The target is a secreted protein from Lysobacter sp.

Target sequence: MTSKLLSALSTAVLGVAALGQSAPAQAGNVSNAQLSCYIDTYAYDYATIGECTGVWTPGTANNPSQAVFQVVGLTAGSYTFYWTDMSTGQVGVCGTNSISCLRSIRVNQFKTVRVTVIDNATGASKTVSATAEFLDGWN

Starting antibody Fv, with its heavy chain (HC) and light chain (LC) each numbered sequentially: VH: EVKLVESGGGLVKPGGSLKLSCTASGIIISRGRMSWVRQIPEKRLEWVASINLYSITNYPDSVKGRFTISRDNVRNILYLQMSSLRSEDTALYYCARGWSMDYWGQGTLVTVSS VL: DIVMTQAAFSNPVTLGTSASISCRSTKSSEELGDDNSLYWYLQKPGQSPQLLIYQNYYRYSGVPDRFSSSGSGTDFTLRISRVEAEDVGVYYCAQVLVDPTTFGGGTKLEIK

Computed backbone of the complex, before any changes:
Amino acid sequence: MTSKLLSALSTAVLGVAALGQSAPAQAGNVSNAQLSCYIDTYAYDYATIGECTGVWTPGTANNPSQAVFQVVGLTAGSYTFYWTDMSTGQVGVCGTNSISCLRSIRVNQFKTVRVTVIDNATGASKTVSATAEFLDGWN
Amino acid sequence: EVKLVESGGGLVKPGGSLKLSCTASGIIISRGRMSWVRQIPEKRLEWVASINLYSITNYPDSVKGRFTISRDNVRNILYLQMSSLRSEDTALYYCARGWSMDYWGQGTLVTVSS
Amino acid sequence: DIVMTQAAFSNPVTLGTSASISCRSTKSSEELGDDNSLYWYLQKPGQSPQLLIYQNYYRYSGVPDRFSSSGSGTDFTLRISRVEAEDVGVYYCAQVLVDPTTFGGGTKLEIK
Repeated sequence: MTSKLLSALSTAVLGVAALGQSAPAQAGNVSNAQLSCYIDTYAYDYATIGECTGVWTPGTANNPSQAVFQVVGLTAGSYTFYWTDMSTGQVGVCGTNSISCLRSIRVNQFKTVRVTVIDNATGASKTVSATAEFLDGWN
Repeated sequence: EVKLVESGGGLVKPGGSLKLSCTASGIIISRGRMSWVRQIPEKRLEWVASINLYSITNYPDSVKGRFTISRDNVRNILYLQMSSLRSEDTALYYCARGWSMDYWGQGTLVTVSS
Repeated sequence: DIVMTQAAFSNPVTLGTSASISCRSTKSSEELGDDNSLYWYLQKPGQSPQLLIYQNYYRYSGVPDRFSSSGSGTDFTLRISRVEAEDVGVYYCAQVLVDPTTFGGGTKLEIK
């Protein structure tokens, strides 16, 4: 269980969902935003904040595999996401409307990704990063 | 061996409700992303719901507010609760695992007809 | 939403020759951040879709090396060298980067 963030994750946040819905776009809150990641394998994946590790063995994952970066800790609201692949220096990856960013990752590679999250209603922003590492569990 | 088996499809009138199940073995559905994808016979595939390991759900506008994805992590069953069904919801409904959707069940047919 | 467009039928091919299947998106790979959002699936008659290519470049485990994917920007191509009878079916492209995940309409591979 990725317990640190599950309290924020599956909720459309407290109170917000109860208010429903013809109202103007609801202000969010970026102050608790964090960046979680995991390596998407056949086996048990572990999502962690700021740093995640996956292990390759034949039959458990493809090489390359997918490193999944997910913003967690947001309240209900409208947000814009600006992703940067810090490992390559490429800006503007993964689009501006995705709470997740997928990167290919090879055995013995790491990927660091940064995201700036902007609350569209208030203009508040927060920048967070995470590093995924994919290890060779065979050799 | 991974096995995904969908069930719960059937005939329902417009405006009705239906709950689909996907029973999984060989994987733990709470440890990855799971999706529902539908296919109108001989036509395109449409992703209609996902739930990730954080229990965050997502839907396209075509079904948002009418469909709810959920799971029972003890029994390893994925669900799709469908309400306010329309004729355009008639399709074969698959569950699929992972971001790559690299494993699919055989599908369960939902027919919405008066 | 990102629209993925495919022709409904390929040009018919003779067994043992090459086939190409095109996919076009309404957003370029540069707008999506890179080329690794594109996926290819095959649905053989009477079967569920199966993954062929993930992240535009990589064959899924067990997929023969006669399948390959190329392209960038808005235009992508799945190439099948030495087409075999078992390759008959409908080929779908998909983008997985931005929700909603969207699929092309499918291209049916036809054998002469």

The structures here are computed rather than measured, so every effect on binding is a prediction.

The first trial changes LC Asp34 to Phe, in CDR-L1, and the predicted affinity stays about where it was. The aspartate forms a salt bridge with target Arg103, whereas the ring lies against target Cys94. LC Gly33 also loses its backbone hydrogen bond to target Gln90. Nonpolar contact may offset the polar losses, and the starting design remains the current lead.

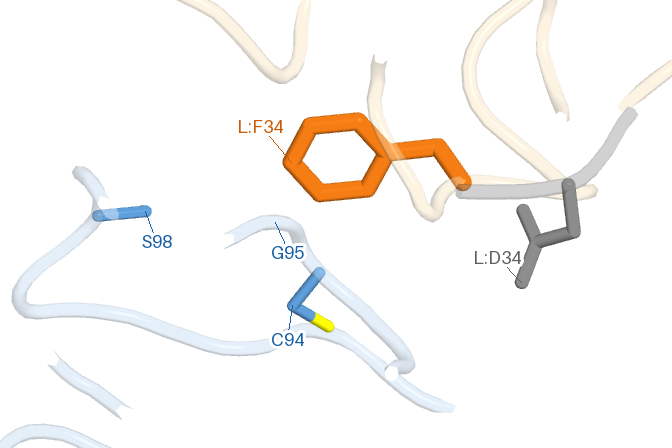
LC Asp34 to Phe near target Cys94, Gly95 and Ser98, with the old binder laid onto the new pose, the old side chain gray, the new one orange and target residues blue. In every panel, a dashed line is a polar contact in that particular model; the discussion ignores those that don't recur across predictions.

Next come HC Arg97 to Tyr, in CDR-H3, and LC Ser61 to Asp, in CDR-L2. This variant's modeled binding parallels the current lead's. Arg97 rests against target Tyr42, while its replacement only grazes target Thr41 and Asp45. HC Tyr103 picks up contact with Tyr42, perhaps compensating, and LC position 61 just brushes target Asn62 either way. Neither change is kept.

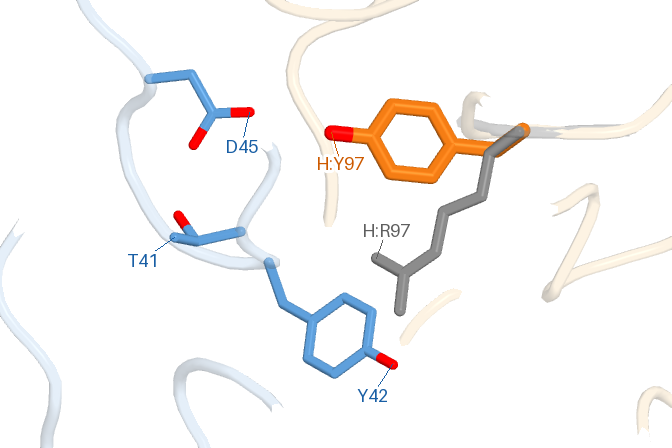
HC Arg97 to Tyr, with target Thr41, Tyr42 and Asp45.

Now take HC Arg31 to Ser, in CDR-H1, with HC Gly98 to Lys, in CDR-H3. What they produce is far weaker predicted binding. Arg31 had leaned on target Tyr44, and Gly98 sat at the edge of target Asp40. The variant cannot be placed reliably, so we can only guess at lost packing or a crowded lysine. Both are dropped.

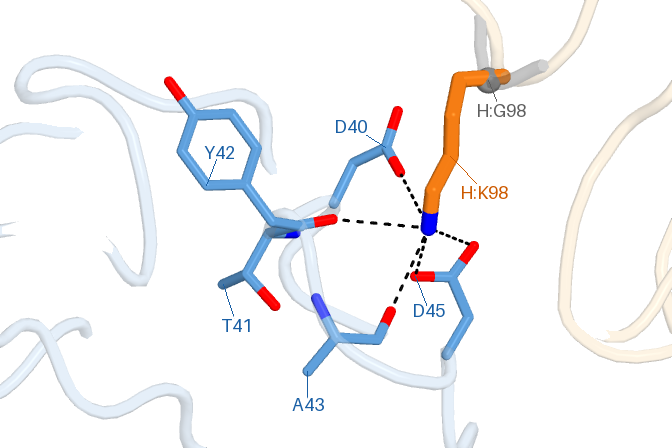
HC Gly98 to Lys, with the target stretch from Asp40 to Ala43, and Asp45.

After HC Trp99 to Tyr, in CDR-H3, predicted binding improves. Tyrosine keeps the backbone hydrogen bond to target Asp40 and the packing on Val68 and Leu102. It gives up a hydrogen bond to target Tyr38 and contact with Ser100, but now lies against Asp40. Elsewhere, the backbones of HC Gly32 and Arg33 gain hydrogen bonds to target Tyr42, while LC Asp34 loses its salt bridge. The smaller ring may let the heavy chain settle more comfortably. This becomes the current lead.

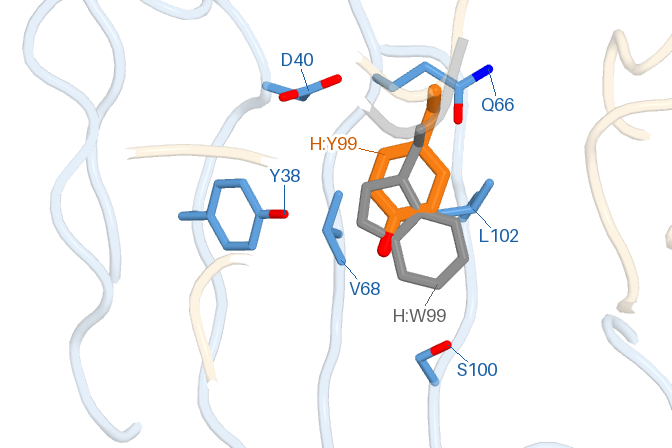
HC Trp99 to Tyr, with target Tyr38, Asp40, Val68, Ser100 and Leu102.

Under HC Tyr54 to Trp and HC Ser55 to Asn, both in CDR-H2, the predicted affinity moves upward. Like tyrosine, tryptophan hydrogen-bonds to target Ser36 and covers Tyr38, Ala47, Gln70 and Val72, but it also reaches Cys37 and Val68. Position 55 makes no lasting contact before or after. The broader ring is a plausible cause, though this pair alone cannot establish that. We carry both forward.

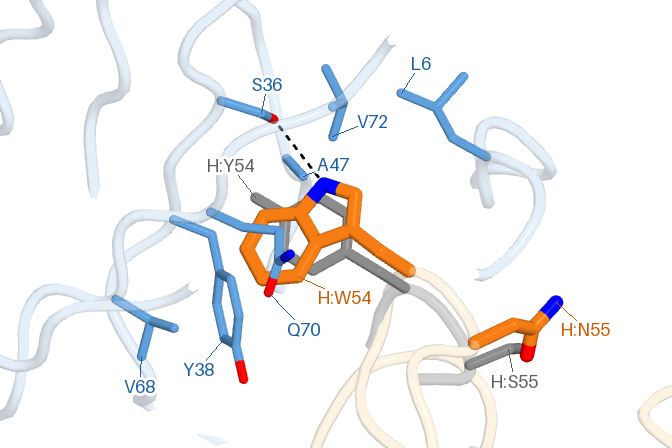
HC Tyr54 to Trp and HC Ser55 to Asn, with target Ser36, Tyr38, Ala47, Val68, Gln70 and Val72.

The following trial changes HC Trp54 to Tyr, leaving Asn55 in place. In the model, this variant underperforms the current lead. Tyrosine gains a hydrogen bond to the backbone of target Cys37 but no longer packs against that residue or Val68. With position 54 isolated, we can infer that this largely nonpolar patch values coverage over an extra hydrogen bond. Tryptophan stays.

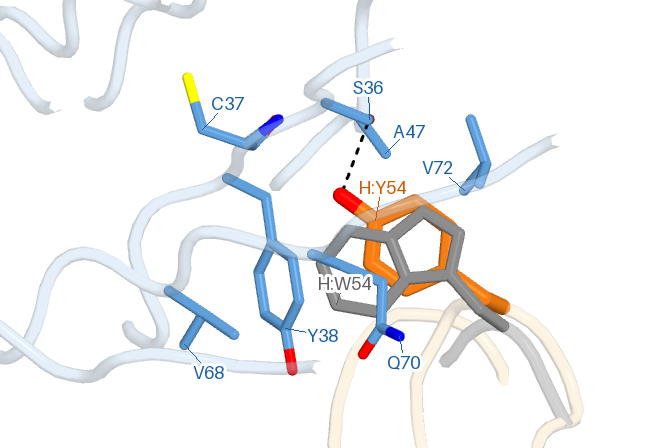
HC Trp54 to Tyr, with target Ser36, Cys37, Tyr38, Val68 and Val72.

What LC Tyr58 to Asn produces, in CDR-L2, is essentially unaltered predicted binding. Both side chains sit against target Pro64 and hydrogen-bond to Arg106, so a small amide seems able to do the ring's job. The current lead stands.

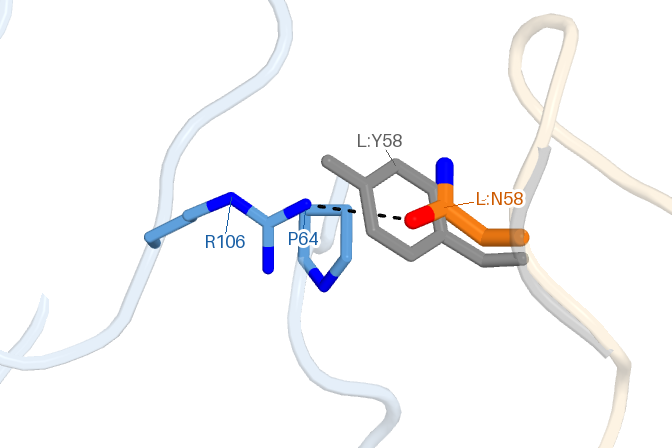
LC Tyr58 to Asn, with target Pro64 and Arg106.

After HC Gly32 to Arg, in CDR-H1, and LC Leu97 to Asp, in CDR-L3, predicted binding deteriorates sharply. Glycine only skims target Tyr38, whereas arginine forms salt bridges with Asp40 and Asp45 and a hydrogen bond to the Thr41 backbone. That sounds attractive, but the pose shifts, and LC position 97 loses its light touch on target Leu102. The cost might be bulk at 32 or charge beside a nonpolar surface at 97. Neither change survives.

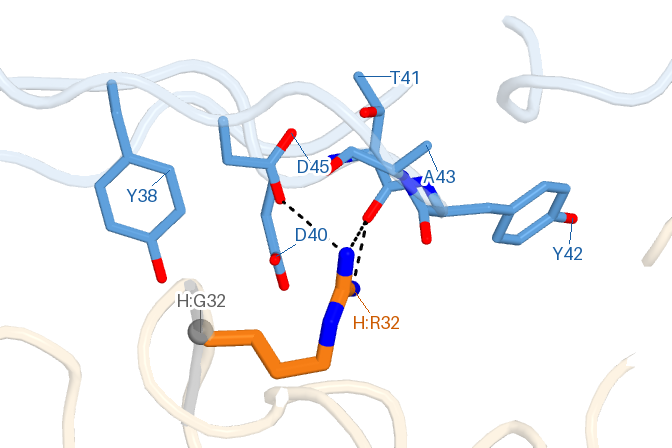
HC Gly32 to Arg, with target Tyr38, Asp40, Thr41 and Asp45.

Under HC Trp54 to Phe with HC Tyr99 to Glu, the expected affinity falls steeply. Phenylalanine cannot hydrogen-bond to target Ser36, and it misses Cys37 and Val68. Glutamate gains a hydrogen bond to target Tyr38, but abandons Leu102 and sits against Asp40, a like charge. The pose moves too. Either change could be costly, and both are discarded.

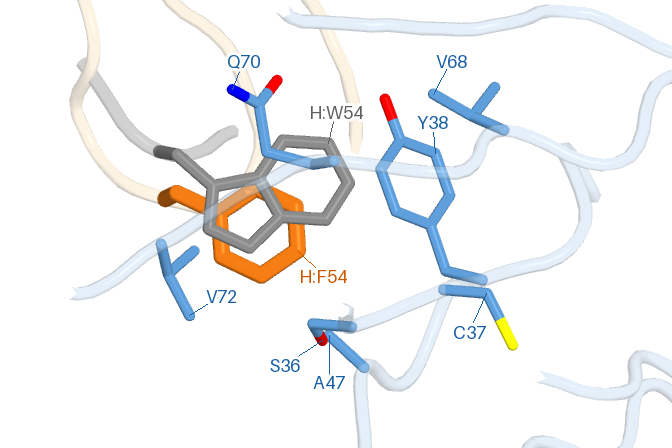
HC Trp54 to Phe, with target Ser36, Cys37, Tyr38, Val68 and Val72.

Then we have HC Ser100 to Thr, in CDR-H3, with LC Val98 to Pro, in CDR-L3. This variant is predicted to outperform the current lead. Serine hardly reaches target Tyr42, while threonine hydrogen-bonds to it and packs against Gln66. Proline trades valine's contact with target Cys94 for a faint one with Ser98. The pose shifts, and LC Asp35 gains a salt bridge to target Arg103 and a hydrogen bond to Ser104. We cannot divide the credit, and both changes join the current lead.

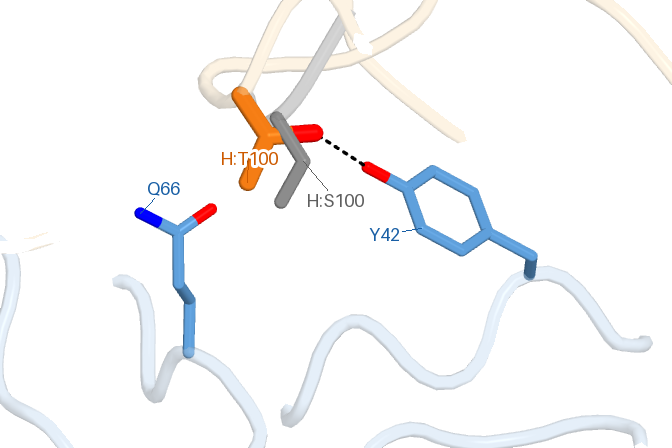
HC Ser100 to Thr, with target Tyr42 and Gln66.

What LC Tyr60 to Phe gives us, in CDR-L2, is much the same modeled binding. Without its hydroxyl, the ring goes from grazing target Asn62 to resting on it. HC Arg97 gains a salt bridge to target Asp40, but HC Thr100 loses its hydrogen bond to Tyr42. Such exchanges may cancel, and we keep tyrosine.

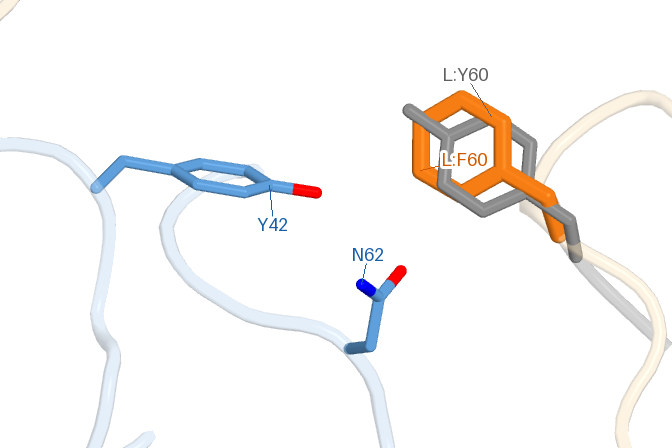
LC Tyr60 to Phe, with target Tyr42 and Asn62.

After HC Ile56 to Leu, in CDR-H2, computed binding improves. Both isomers merely brush target Gln70, and leucine also brushes Ile99, which explains little. However, HC Trp54 regains the contact with target Cys37 that it lost when Thr100 and Pro98 came in, so the benefit may be indirect. Leucine enters the current lead.

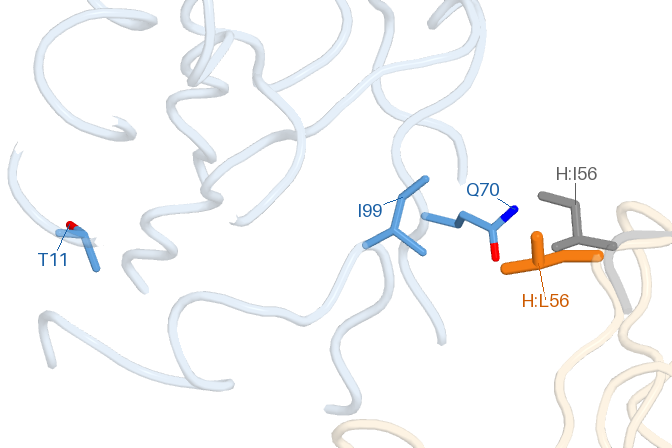
HC Ile56 to Leu, with target Thr11, Gln70 and Ile99.

Under LC Asn36 to Val, in CDR-L1, the predicted affinity hardly moves. Asparagine hydrogen-bonds to the backbone of target Leu102, while valine lies along Leu102, Arg103 and Ser104. Packing apparently can substitute for the polar bond here, but the change is not adopted.

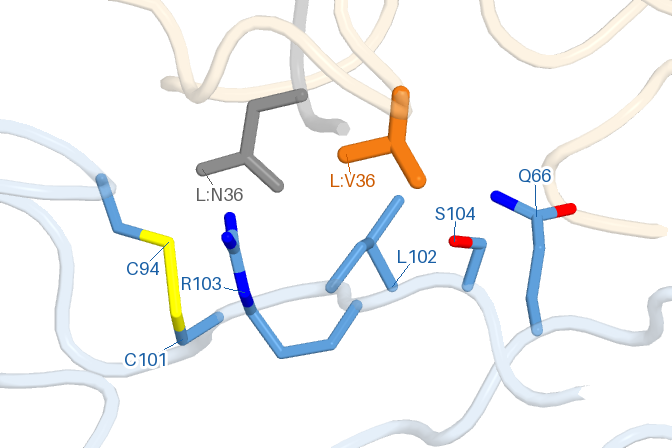
LC Asn36 to Val, with target Leu102, Arg103 and Ser104.

Next are LC Leu32 to Tyr, in CDR-L1, and LC Tyr58 to Leu. The variant's predicted binding roughly matches the current lead's. Position 32 loses its backbone hydrogen bond to target Cys94 and only skims that loop. Leu58 still touches target Pro64 but lets go of Ser104, to which LC Gln55 now hydrogen-bonds, possibly making up the difference. Neither change is retained.

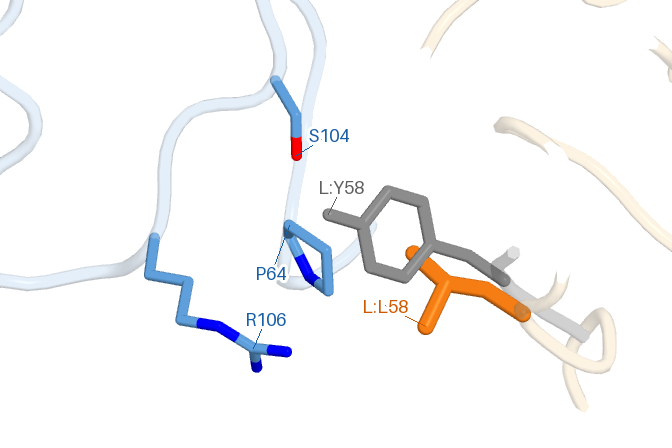
LC Tyr58 to Leu, with target Pro64, Ser104 and Arg106.

What LC Leu32 to Phe produces on its own is, again, comparable predicted binding. The backbone hydrogen bond to target Cys94 disappears, and the ring only grazes Cys94 and Gly95. LC Asp35 loses its salt bridge and LC Asn36 its hydrogen bond, which suggests that these CDR-L1 contacts are negotiable. The current lead holds.

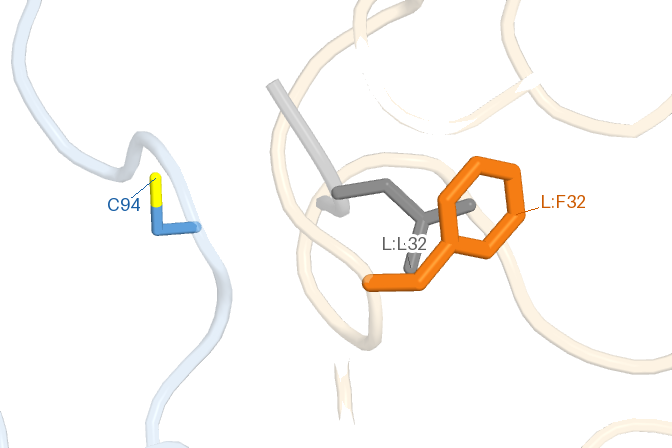
LC Leu32 to Phe, with target Cys94.

The best design overall is therefore the one reached with HC Ile56 to Leu. It also carries HC Trp54, Asn55, Tyr99 and Thr100 and LC Pro98. Its modeled interface is confident, and it is predicted to bind far better than the starting design.

Final sequence: VH: EVKLVESGGGLVKPGGSLKLSCTASGIIISRGRMSWVRQIPEKRLEWVASINLWNLTNYPDSVKGRFTISRDNVRNILYLQMSSLRSEDTALYYCARGYTMDYWGQGTLVTVSS VL: DIVMTQAAFSNPVTLGTSASISCRSTKSSEELGDDNSLYWYLQKPGQSPQLLIYQNYYRYSGVPDRFSSSGSGTDFTLRISRVEAEDVGVYYCAQVLPDPTTFGGGTKLEIK

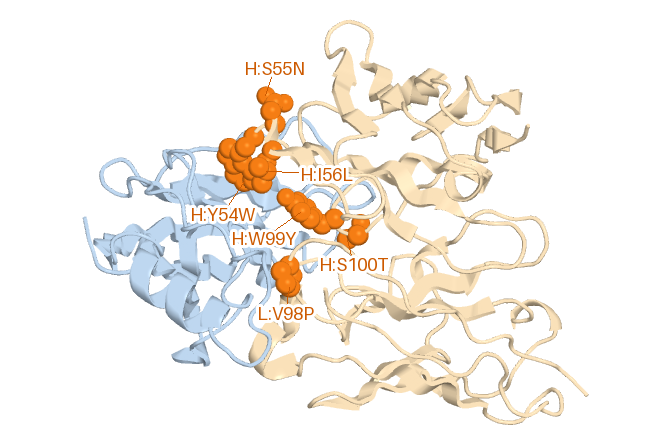
The whole final complex, with the target pale blue, the binder pale orange and side chains that differ from the start as orange spheres.

So what does this target want? The predictions favor aromatic rings on its exposed strands. At HC 54, that means tryptophan, broad enough to span target Tyr38, Val68 and Val72 while hydrogen-bonding to Ser36. At HC 99, over target Val68 and Leu102, tyrosine is preferred to tryptophan. Leucine is favored at HC 56, and so is the pairing of LC Pro98 with HC Thr100, whose small polar side chain meets target Tyr42 and Gln66. HC Arg31 supports the interface along target Tyr44 to Tyr46, and LC Leu97 lies against Ser100 to Leu102.

The light chain's rim is more forgiving: the changes tried at LC 32, 34, 36, 58 and 60 leave predicted binding about level. The models argue against a smaller ring at HC 54. They also urge caution with new charges at HC 32, 98 and 99 or LC 97, although each was tried only alongside another change. Even new salt bridges can accompany a much poorer prediction, and the clearest gains come from conservative changes in side-chain size and shape.